A phenylalanine on a β-strand of the target, the putative GST-like protein YibF from Burkholderiaceae, gathered a cluster of aromatic side chains from an 89-residue minibinder. The binder's fourth strand hydrogen-bonded to the target backbone beside it, while its C-terminal tail reached toward nearby loops and helices.

Target sequence: MKLLYSPGSPFARKVRVVIREKHLTARFQEFVTNPHDNGQELLALNPLAKVPAVELEHGSLFDSPLLCEYLDGLSPQPRLIPVEFLSRIDVLRTQALADGIMDAAVASVLEKRRSDTAPSAHWLARWEAAMRRSVGMMSNLQLPDGVRLDGIAAACALSYLDYRFPAIPWRKEYPALAAWHASYTARQSFVETAPPAQ

Starting binder: GLELIFEYDDGKARYRVFQDGDDPNKFELEFESLDDVTKDEIYASFVKMVDSLFEEHPELKNKLYPHFEVDGDKVVTKLYTAEEVNGFV

Computed backbone of the complex, before any changes:
Amino acid sequence: MKLLYSPGSPFARKVRVVIREKHLTARFQEFVTNPHDNGQELLALNPLAKVPAVELEHGSLFDSPLLCEYLDGLSPQPRLIPVEFLSRIDVLRTQALADGIMDAAVASVLEKRRSDTAPSAHWLARWEAAMRRSVGMMSNLQLPDGVRLDGIAAACALSYLDYRFPAIPWRKEYPALAAWHASYTARQSFVETAPPAQ
Amino acid sequence: GLELIFEYDDGKARYRVFQDGDDPNKFELEFESLDDVTKDEIYASFVKMVDSLFEEHPELKNKLYPHFEVDGDKVVTKLYTAEEVNGFV
Repeated sequence: MKLLYSPGSPFARKVRVVIREKHLTARFQEFVTNPHDNGQELLALNPLAKVPAVELEHGSLFDSPLLCEYLDGLSPQPRLIPVEFLSRIDVLRTQALADGIMDAAVASVLEKRRSDTAPSAHWLARWEAAMRRSVGMMSNLQLPDGVRLDGIAAACALSYLDYRFPAIPWRKEYPALAAWHASYTARQSFVETAPPAQ
Repeated sequence: GLELIFEYDDGKARYRVFQDGDDPNKFELEFESLDDVTKDEIYASFVKMVDSLFEEHPELKNKLYPHFEVDGDKVVTKLYTAEEVNGFV
């Protein structure tokens, strides 16, 4: 199977971490693409021109929540998404929060990079406020010590804030979350998928 | 100038990776097919080349990022640098 990704994409990182934690690395070839190049292979896999995208034998899969569910189903252990209904909802709810942080962060990066107009101060402020409130909510969650989709998604979101928004002082504000994140991202799956240094 | 640091030749394709002697973050990839090989054969060759490159030079795993794309009848192979991929989305 082929995965198209960008090394800076937090959503692609989430999928790449899941591949490693599920012991699926031998089944995937990971190729870098810039989604903004609108390459014909990416557009054939995902008409939204976004990474991550996976080529299957017959068709394709996107986006990252569906890919994580697919990958969890390909290998029996470790189970990343609980089967029990309410536990499953709790894990997926934490992923939705983490994905929302990453959405606001990516939108802010793209807004700052606009070449056609000046960036919108209103939208940048709105997205930063959402990121800060959402990290605050995340700091009150019971995040897992072991590998699970909620922990993976939360760690990816917080790492992306470090990568693109170092001025947001979430570690100083939430020291218990920072300690959890430091321990969680010491896993080899996170070491191997870290974005390049800036 | 650019110095050859890695070469891979499996009889179907040849890849040469160069690194600048003065700028260790500057690289170039040369690719050629020795015969008119299929896209699937080039894909398999590129995968093996990348595996061999990172086995011999594990320090390059966070400096070079493999790209493989089929564009109609053409194959595009690249090793993006860390600086290039930092500019991606």

All structures and binding effects were computed, not measured. Each step made substitutions in the template, the best binder so far, and only an improvement replaced it.

The first step changed F to M at position 46 and Y to F at position 65, and computed binding went down. Binder F46 had rested against target F31, and Y65 against target P7, V32 and P196. The variant could not be placed reliably, leaving its contacts unknown.

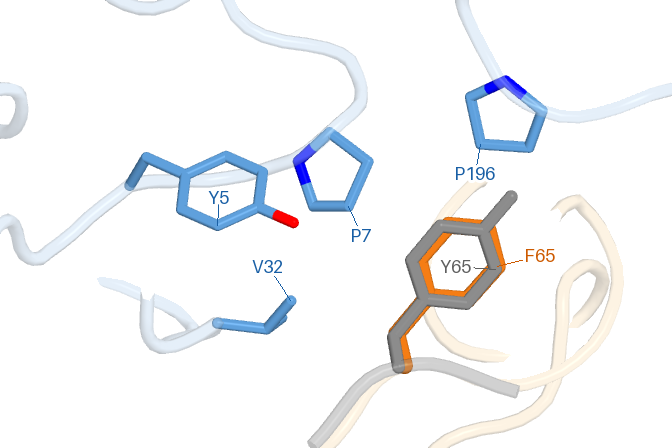
Y to F at position 65 near target P7, V32 and P196, with the old side chain gray, the new orange and target residues blue. The close-ups each come from a single predicted structure, whose polar contacts are dashed; only those that persist from model to model count as bonds in the text.

Changing H to N at position 67 and D to T at position 71 was expected to hurt. On the binder's fourth strand, H67 had hydrogen-bonded to the target's V32 backbone, while D71 only grazed target Q40. Asparagine may not reproduce that bond, though no dependable model emerged.

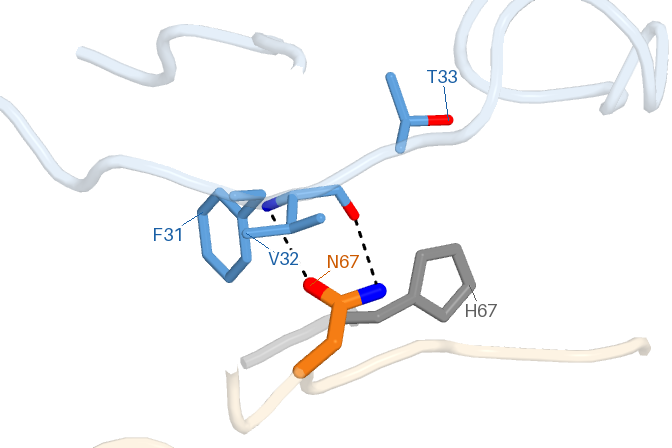
H to N at position 67, beside target F31, V32 and T33.

With Y to P at position 65 and F to M at position 88, computed binding fell sharply and the binder's placement became uncertain. In the tail, F88 had covered target V32, T33 and N34. Both aromatic rings were gone, and proline may also have distorted the strand.

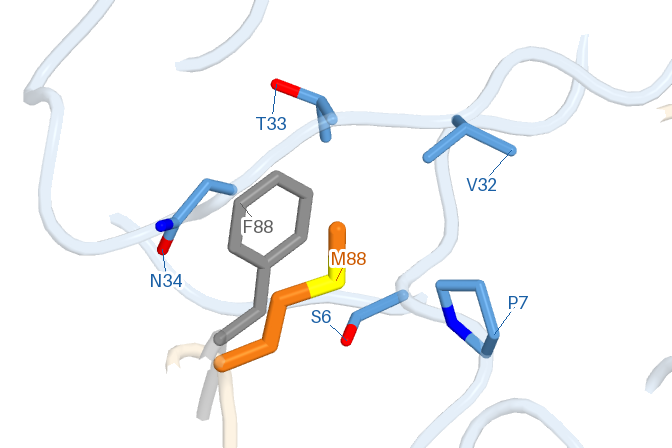
F to M at position 88, near target V32, T33 and N34.

Substituting V to M at position 85 and F to D at position 88 was expected to hurt badly. Binder V85 had touched target P7 and P196. No convincing arrangement was found, but burying a charge where the ring had been would plausibly be costly.

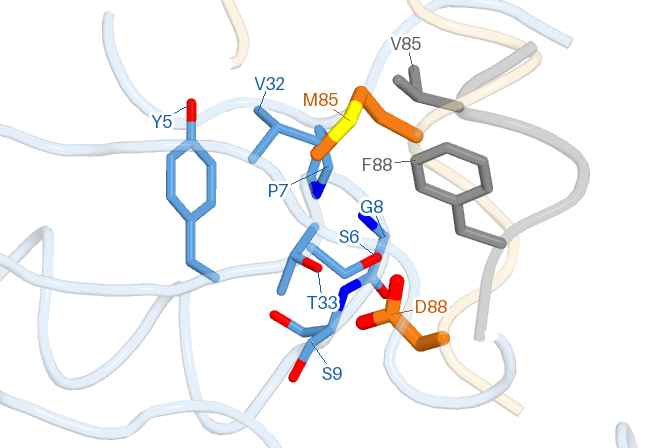
V to M at position 85 and F to D at position 88, overlaid on the template's pose near target P7 and V32.

After V to Q at position 47 and F to Y at position 68, the modelled interface deteriorated. V47, on the binder's first helix, had leaned on target Q29, and F68 on target F31. Without a trustworthy structure, neither substitution could be singled out.

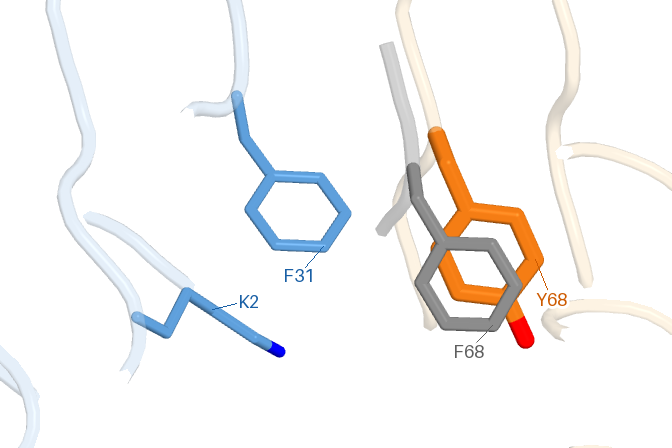
F to Y at position 68, near target K2 and F31.

Next came V to S at position 70 and F to Y at position 88, and the modelled interface improved. Binder S70 stayed peripheral. Y88 kept the old ring's packing, added target S6, and switched its backbone hydrogen bond from target R113 to R164, while binder V89 gained target V106. A ring with a polar tip may suit this partly polar patch, though neither substitution was tested alone. Both entered the template.

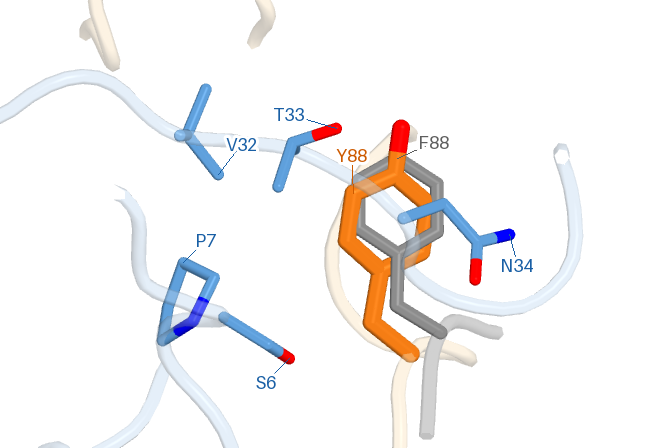
F to Y at position 88, near target S6, V32, T33 and N34.

V to E at position 47 and V to H at position 89 lowered computed binding. Binder E47 kept target Q29 and added F31. At the tail's end, H89 hydrogen-bonded to target R113 but gave up valine's contact with target V106 and its backbone bond to target S9. The new polar contact apparently did not repay those losses.

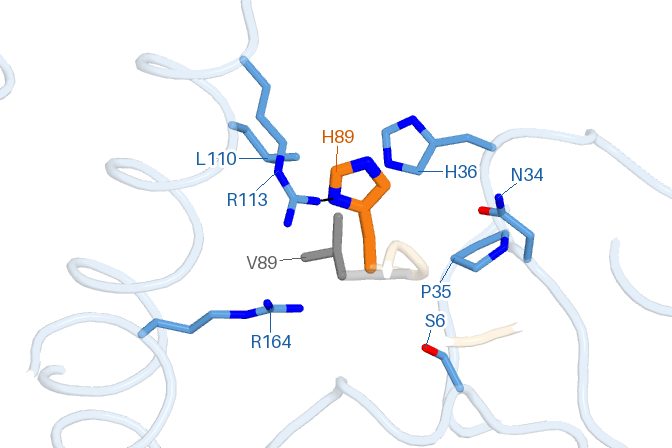
V to H at position 89, among target H36, L110 and R113.

Changing Y to W at position 43 and F to W at position 46 was expected to hurt. Both original helix residues had touched target F31. The binder shifted, with W43 moving onto target A26, F28 and Q29 and W46 finding no lasting partner. Two tryptophans were perhaps too bulky for the aromatic cluster.

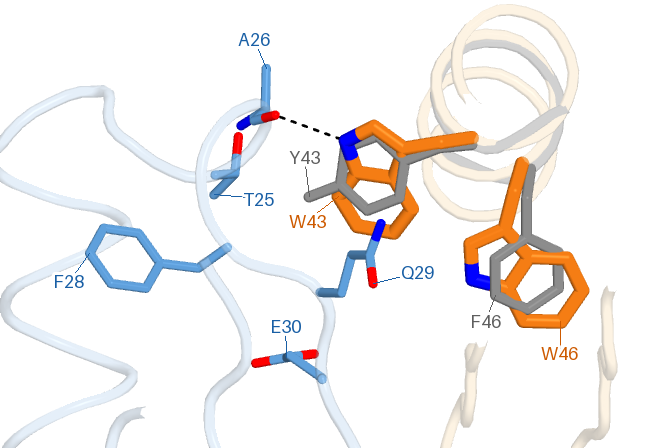
Y to W at position 43 and F to W at position 46 near target A26, F28 and Q29, with the old binder overlaid on the new pose.

With Y to W at position 65 and V to M at position 89, the modelled interface deteriorated greatly. Binder W65 retained target P7 and V32 and added Y5 and P196. M89 lost target L110, but its backbone bonded to target Y160 and R164. These contacts did not explain so large a drop.

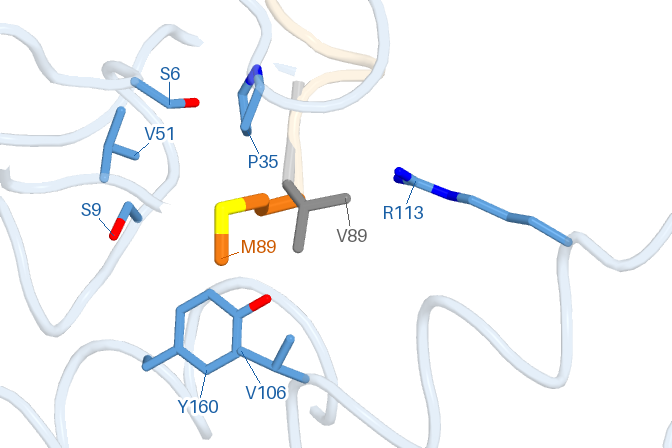
V to M at position 89, near target S9, V106 and Y160.

G to Y at position 87 and Y to Q at position 88 sent computed binding down. Position 87 kept its backbone bond to target R113. Binder Q88 hydrogen-bonded to target S6 but no longer covered V32 and T33, suggesting that a polar tip could not stand in for the ring.

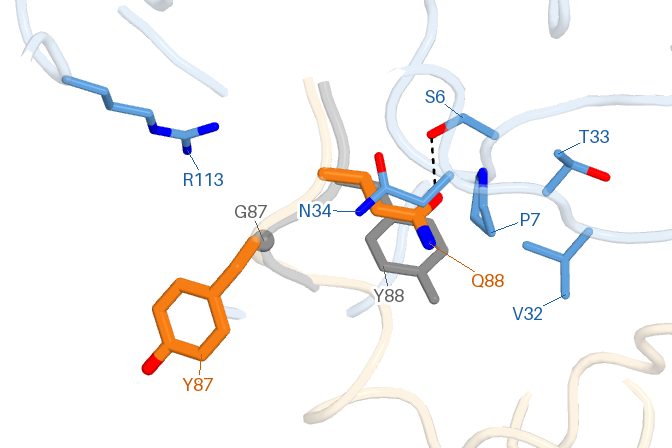
G to Y at position 87 and Y to Q at position 88, near target S6, N34 and R113.

Pairing F to Y at position 68 with G to D at position 87 was expected to help. Binder Y68 stayed against target F31, and D87 kept the backbone bond to target R113, whose positive charge may favor a nearby acid. Binder E69 gained packing and a hydrogen bond with target E41. Both substitutions were carried forward. Since Y68 was acceptable here, Q47 became the likelier cause of the fifth step's decline.

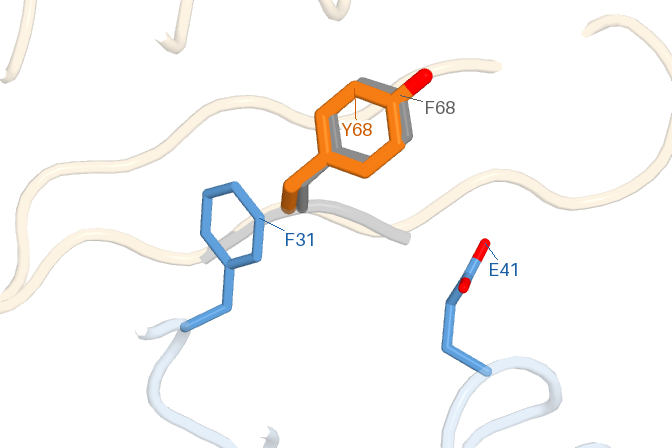
F to Y at position 68, beside target F31 and E41.

After P to I at position 66 and A to I at position 82, computed binding dropped steeply. Binder P66 had shared a backbone hydrogen bond with target V32, and A82 had touched target P196. Branched side chains may have crowded these spots, but the complex was too uncertain to tell.

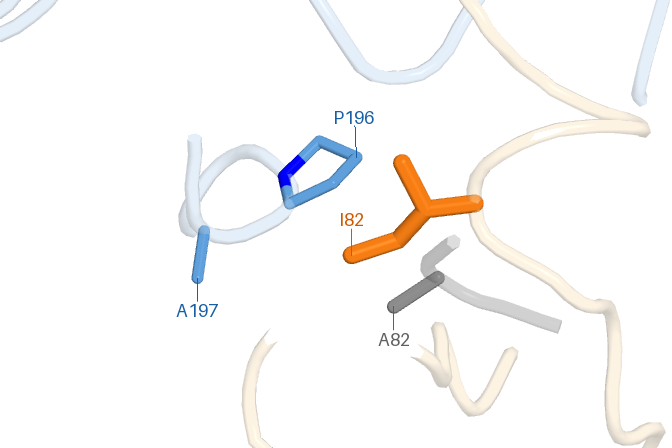
A to I at position 82, near target P196 and A197.

N to F at position 62 and Y to R at position 80 left computed binding essentially unchanged. In a binder loop, F62 lost asparagine's hydrogen bond to the target's V191 backbone and only brushed E192. On the fifth strand, R80 lay against target V32 as tyrosine had. Both positions seemed tolerant, and the template stayed as it was.

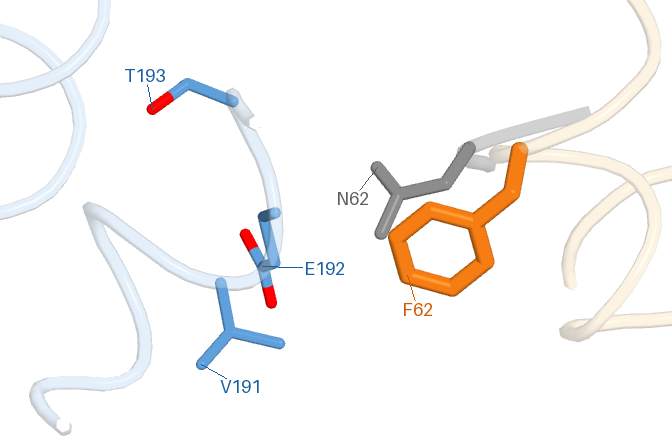
N to F at position 62, near target V191 and E192.

Substituting N to S at position 62 and Y to I at position 65 was expected to hurt severely, and no reliable placement emerged. Because position 62 had just tolerated a change, removing the Y65 ring from target P7 and V32 was the more probable cause.

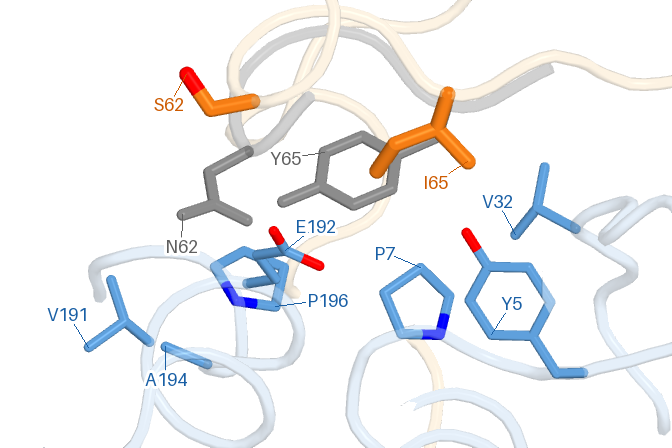
N to S at position 62 and Y to I at position 65, near target P7, V32 and E192.

With Y to L at position 65 and V to L at position 85, the modelled interface deteriorated sharply. Both original residues had rested on target P7. The new contacts could not be determined, but hydrophobicity alone appeared insufficient here, and shape probably mattered too.

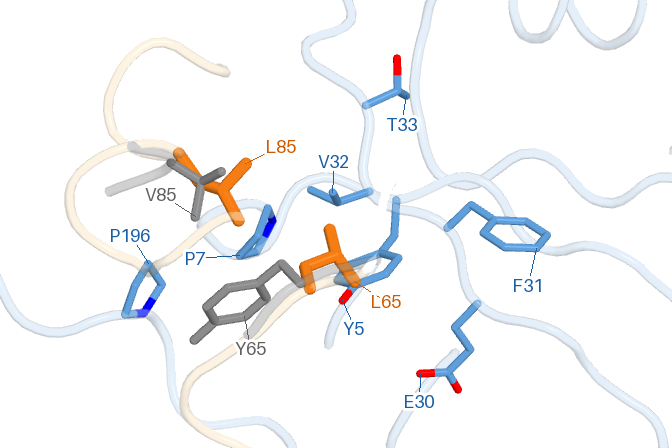
Y to L at position 65 and V to L at position 85, overlaid on the template's pose near target P7, V32 and P196.

The next step changed K to R at position 63 and A to P at position 82, and computed binding went up. Neither residue at 63 held a steady target contact, and P82 touched target P196 more lightly than alanine had. Elsewhere, binder Y68 gained target E41. The contacts explained little, although proline might have stiffened the loop leading into the tail. Both substitutions joined the template.

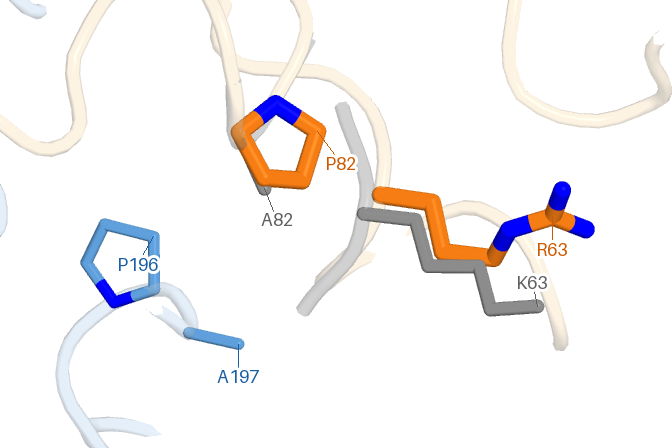
K to R at position 63 and A to P at position 82, with target P196 and A197.

N to M at position 86 and V to W at position 89 were expected to hurt. Binder M86 reached target Q198 but lost asparagine's hydrogen bond to the target's A197 backbone. W89 kept target V106 and L110 while adding S9 and P35. The missing bond or the added bulk may have outweighed the extra packing.

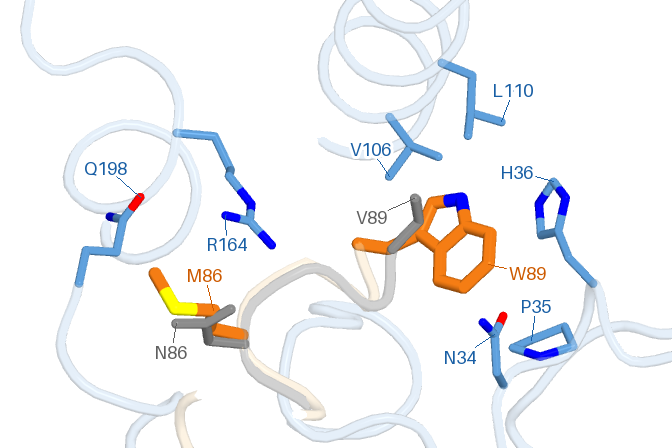
N to M at position 86 and V to W at position 89, near target P35, V106, L110 and Q198.

After F to D at position 46 and N to D at position 62, computed binding plunged, leaving no credible arrangement. Binder F46 had contacted target F31, and N62 target E192. One acid plausibly disrupted the aromatic cluster, while the other may have been repelled by the glutamate.

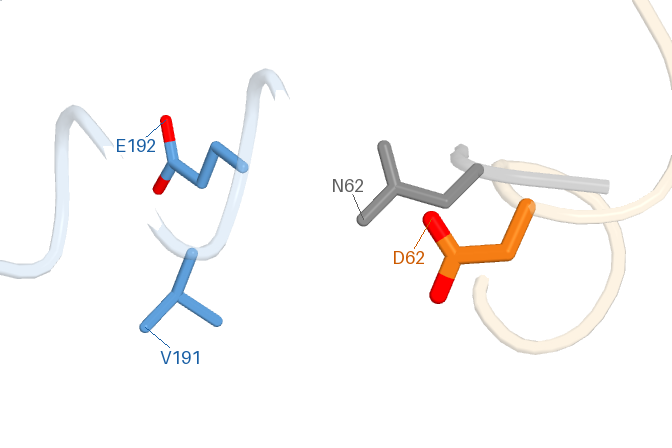
N to D at position 62, near target V191 and E192.

The best design overall carried K to R at position 63, F to Y at 68, V to S at 70, A to P at 82, G to D at 87 and F to Y at 88. Its interface was confidently modelled, and its computed binding was far better than the starting binder's.

Final binder: GLELIFEYDDGKARYRVFQDGDDPNKFELEFESLDDVTKDEIYASFVKMVDSLFEEHPELKNRLYPHYESDGDKVVTKLYTPEEVNDYV

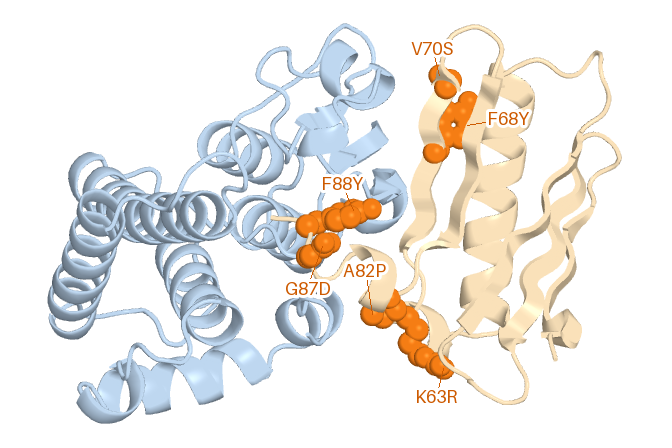
The final complex, with the target pale blue, the binder pale orange and side chains that differ from the start as orange spheres.

For this target, the predictions favored aromatic rings at binder positions 43, 46 and 68 around target F31, with P66 and H67 hydrogen-bonding to the target's V32 backbone and polar E69 and S70 engaging target E41. They favored tyrosine at 65 against target P7 and V32, and at 88 across target S6 and V32 to N34. The preferred tail also had compact valines at 85 and 89, asparagine at 86 bonding to target A197, and aspartate at 87 near target R113.

They disfavored replacing Y65, removing the ring at 88, enlarging V85 or V89, and putting tryptophans or acids on the helix facing target F31. Because substitutions always came in pairs, each single-position preference remained an inference, best supported at 65, 88 and 89, where several different replacements pointed the same way.